Designing a minibinder against an ArsD family protein

The target, an arsenic metallochaperone ArsD family protein from Carnobacteriaceae: MKIEVFDKLVNETDDFDTRQEVQRVELILEGLGSLDSFETAYVVYGKDVFPEKVETLINEQTNNILPLTYIDDVLVKQSAHLTNEEFITHSGIEFSIEEEHEHDCNGGCCCGHHH

The starting binder, 71 residues long: NSYEELKKNSIIYMIKGISRKKAKKLFKRKKKKFKKLKKEEENAELFADLLEIRAGGETYYILKFKIYKKQ

The site has two parts. The target's acidic stretch around E94 to E102 pairs, backbone to backbone, with the binder's second strand and is flanked by the binder's second helix. Beside it, a target helix bearing Q23, E26, L27 and G31 faces the binder's sheet.

All structures and effects here are model predictions, untested by experiment. Each mutant is compared with the reference, the best design up to that point. Substitutions are always in the binder.

1. L50F and K70L are made together. Binder L50 pairs its backbone with target E98, while K70, in a loop, only grazes target H103. The pair is expected to enhance affinity and becomes the reference. F50 keeps the pairing and lays its ring against E98, and L70 packs against target E12. Added packing may explain the gain, though neither substitution is isolated.

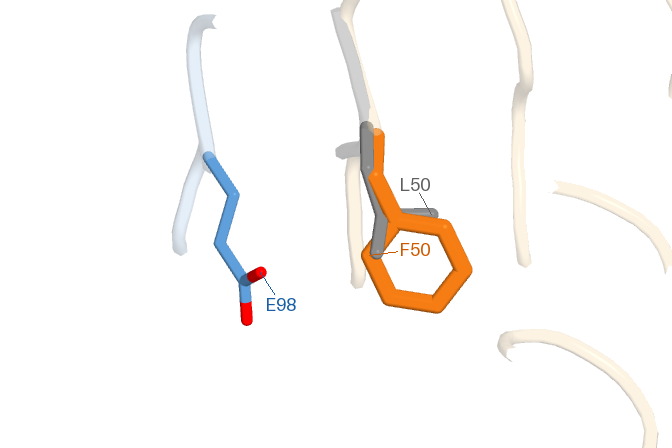
L50F beside target E98, with the old side chain gray, the new one orange and target residues blue. These views use one predicted model apiece and draw its polar contacts as dashes; some don't hold up in repeat predictions, and the text doesn't count them.

2. A48E accompanies K64R. Binder A48 pairs with the backbone of target E100; K64, on the third strand, packs against target Q23 and L27 and forms a salt bridge with E26. This mutant is expected to reduce affinity and is dropped. E48 keeps the pairing but brings negative charge to an acidic stretch. R64 hydrogen-bonds to the Q23 backbone and loses E26, which binder K66 picks up. Either change could be responsible.

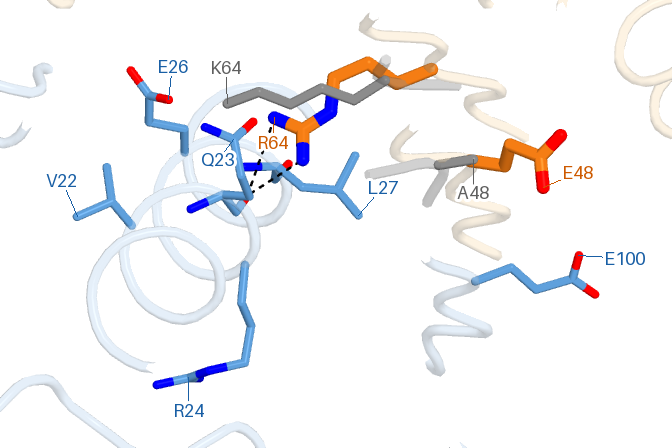
K64R and A48E with target Q23, E26, L27 and E100.

3. K24N replaces a second-helix lysine that forms a salt bridge with target E98. The substitution is expected to reduce affinity sharply and is rejected. Short, neutral N24 hardly reaches E98, and binder F27 and K31 lose contacts with target E100 and E102, respectively. The helix probably sits less securely on the acidic stretch.

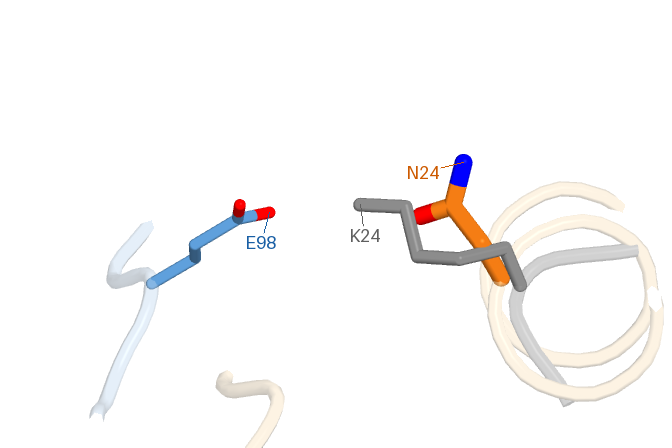
K24N beside target E98.

4. K24R is combined with K31Q. Binder K24 bridges to target E98, and K31 to target E100 and E102. Together they are expected to reduce affinity, so both lysines stay. R24 bridges to E98 and E100, but Q31 keeps only a hydrogen bond to E100, and binder A44 loses its backbone pairing with target D104. Losing the charge at 31 is a plausible but unproven cause.

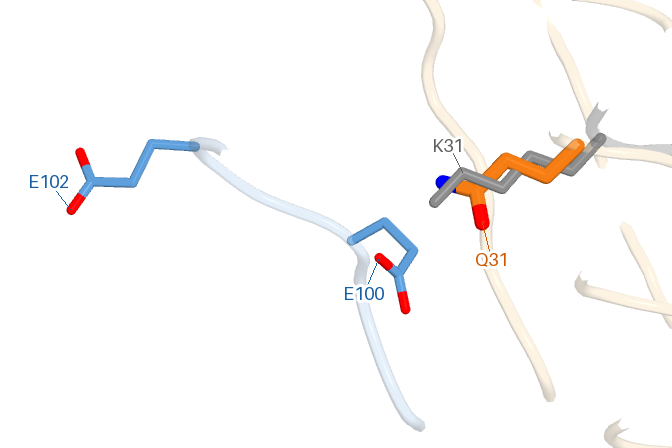
K31Q with target E100 and E102.

5. M14K and I62F alter the sheet. Binder M14 scarcely meets target E30, and I62 packs against target L27 and G31. The combination is expected to enhance affinity, and both are kept. K14 packs against target S34, while F62 covers G31 and S34. Glycine leaves room on a helix surface that a ring can fill, which may help, though the lysine could also contribute.

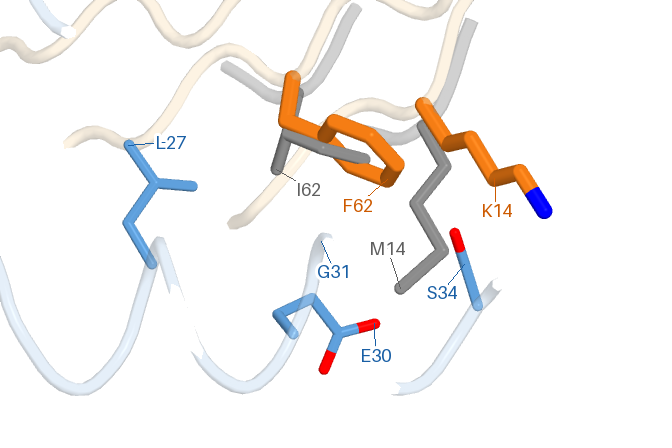
I62F and M14K with target L27, E30, G31 and S34.

6. Y60I replaces a third-strand tyrosine resting on target L35. Affinity is expected to stay about the same, and the reference stands. I60 nearly loses touch with L35, suggesting that this contact contributes little.

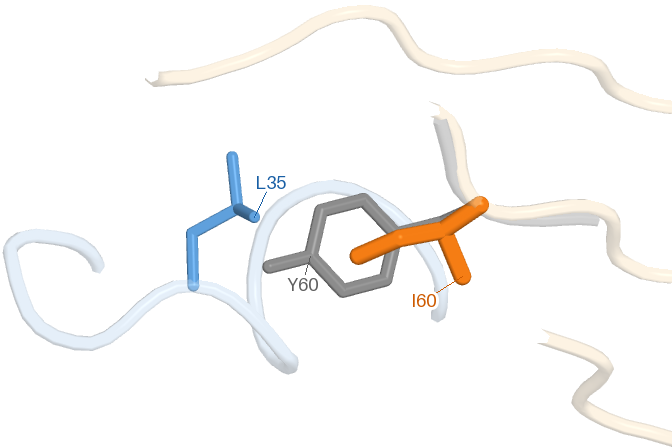
Y60I beside target L35.

7. I53L changes a second-strand residue packed against target G31 and F95. No appreciable change in affinity is expected, and isoleucine stays. L53 also reaches target L32, L35 and I93. Either side chain seems to suit this hydrophobic patch, and extra contacts need not bring extra benefit.

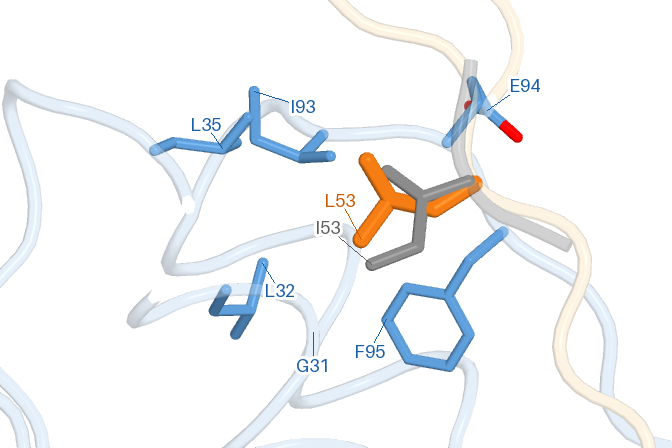
I53L among target G31, L32, L35, I93 and F95.

8. L46I and R54H lie toward opposite ends of the second strand, where binder L46 and R54 pair with the backbones of target E102 and E94, respectively. The mutant is expected to reduce affinity and is discarded. H54 keeps its pairing, but I46 loses its backbone bond and only brushes the target. Fraying there may be the cost, although histidine's share is unknown.

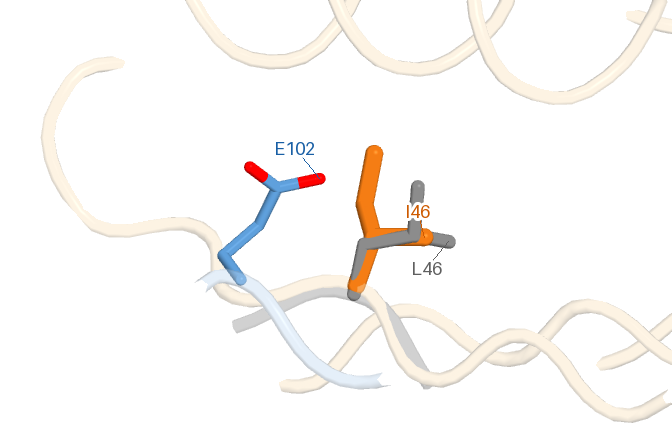
L46I beside target E102.

9. K38M replaces a second-helix lysine that packs against target E102 and bridges to D104. It is expected to enhance affinity and enters the reference. M38 lies against target E102, H103 and D104. Even beside acidic residues, a flexible nonpolar chain can apparently be worth more than a salt bridge, perhaps because water weakens exposed ion pairs.

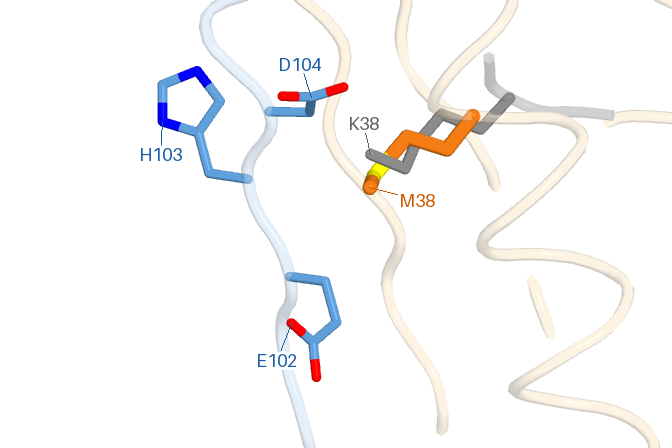
K38M with target E102, H103 and D104.

10. F50R replaces the ring packed against target E98, at a position that also pairs with its backbone. Arginine is expected to enhance affinity and is carried forward. R50 keeps only the backbone bond, and binder R20 and K24 lose their bridges to E98. Farther away, binder N1 and Y3 gain contacts with target E12 and L9, respectively. Local contacts do not explain the gain; general attraction to the acidic stretch may contribute.

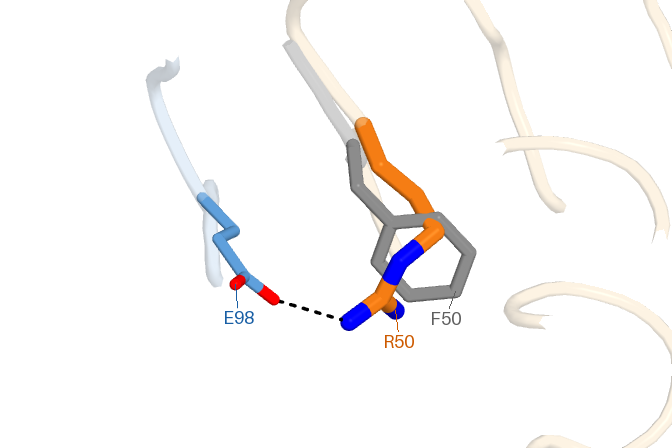
F50R beside target E98.

11. K31R changes the lysine that bridges target E100 and E102 and packs against the latter. Though conservative, it is expected to reduce affinity and is not kept. R31 holds only E100. Glutamine here also lost E102, so lysine's fit between these glutamates seems to matter beyond its charge.

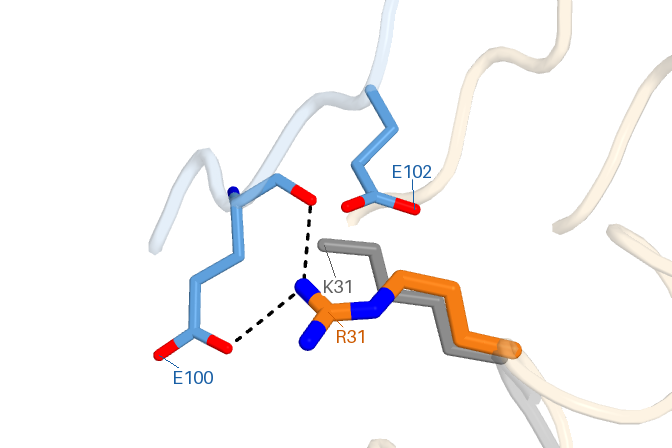
K31R with target E100 and E102.

12. A44S is paired with K64R. Binder A44 bonds to the backbone of target D104, while K64 contacts target Q23 and L27 and bridges to E26. The two are expected to reduce affinity, leaving the reference unchanged. S44 preserves the backbone bond, whereas R64 again loses E26, making it the likelier cause.

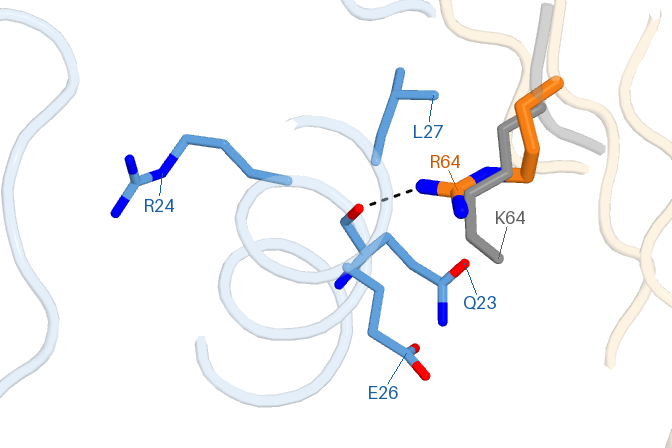
K64R with target Q23, E26 and L27.

13. L70R replaces the loop leucine packed against target E12 and H103. This is expected to reduce affinity greatly, and leucine stays. R70 loses that packing and approaches target R19, where like charges probably repel. A largely acidic target can still have spots that disfavor positive charge.

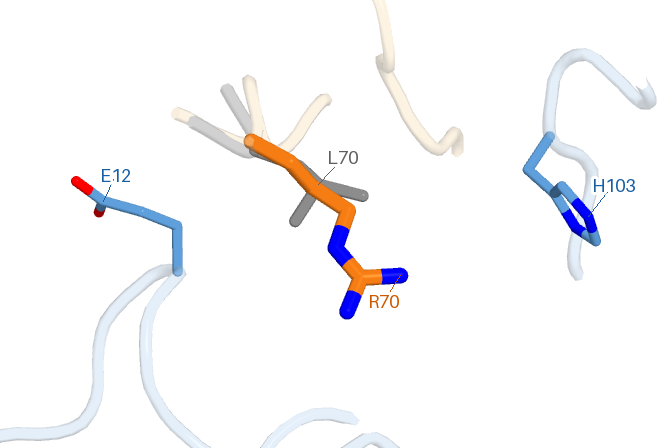
L70R with target E12 and H103.

14. K64R is now made alone, replacing the lysine that touches target Q23, E26 and L27. By itself it is expected to reduce affinity, so it is set aside. R64 still contacts Q23 and L27 but, as in mutants 2 and 12, makes no bridge to E26. Its bulkier tip probably cannot take lysine's place there.

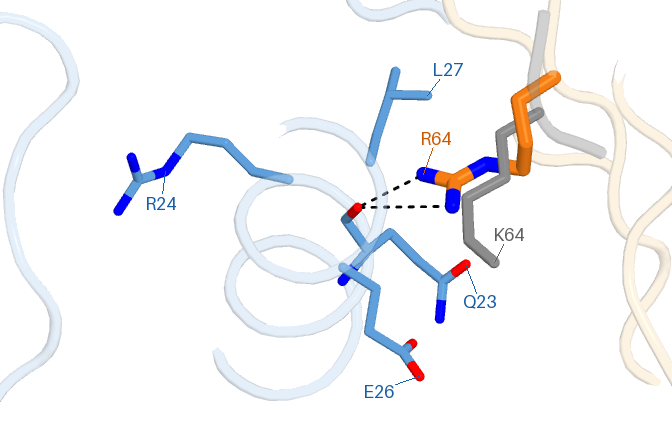
K64R with target Q23, E26 and L27.

15. K66L removes a third-strand lysine that also bridges to target E26. The change is expected to reduce affinity and is not adopted. L66 packs against target Q23, which apparently fails to repay the lost charge pair. Binder N1 also loses its hydrogen bonds to target E12, but it does so in mutants 12 to 14 too, suggesting those bonds are simply fragile.

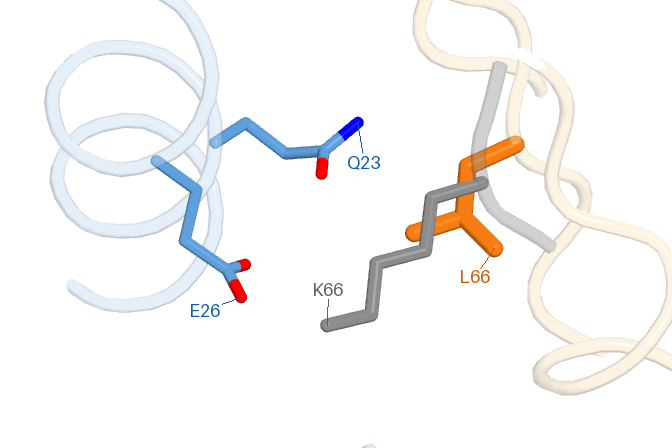
K66L with target Q23 and E26.

16. E42P changes a loop glutamate at the fringe of target N106. Proline is expected to reduce affinity, and the glutamate remains. P42 is just as marginal, so contacts offer no explanation; its rigid backbone might strain the loop leading into the second strand.

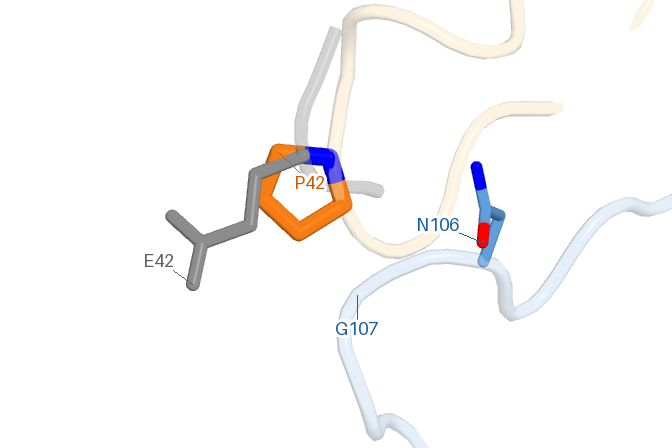
E42P near target N106 and G107.

The best design is mutant 10, carrying M14K, K38M, L50R, I62F and K70L. It has a confidently modelled interface and is expected to bind far more strongly than the start.

Its sequence: NSYEELKKNSIIYKIKGISRKKAKKLFKRKKKKFKKLMKEEENAELFADRLEIRAGGETYYFLKFKIYKLQ

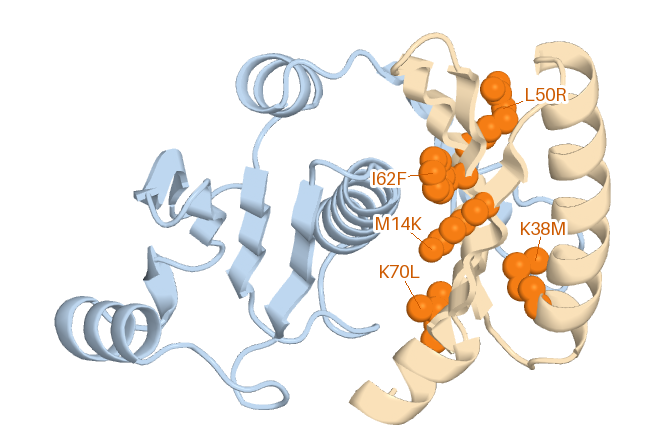
The final complex, with the target pale blue, the binder pale orange and side chains that differ from the start as orange spheres.

The predictions favor a binder whose strand, from 44 to 54, stays paired with target E94 to D104, with leucine retained at 46 and arginine at 50. Binder F47, never varied, packs among target F16, R19, Q20, Q23 and H101. The target's glutamates are best met by well-placed lysines: binder K31 for E100 and E102, and K64 and K66 for E26. Lysine is also preferred to asparagine at 24, although its bridge to target E98 is absent from the final model.

Nonpolar side chains are favored at binder 38, against target H103, and at 70, against target E12. Phenylalanine at 62, over target G31, is favored in combination with lysine at 14. Position 53 accepts isoleucine or leucine, and 60 tyrosine or isoleucine. The predictions argue against arginine at 31, 64 or 70, leucine at 66, asparagine at 24 and proline at 42.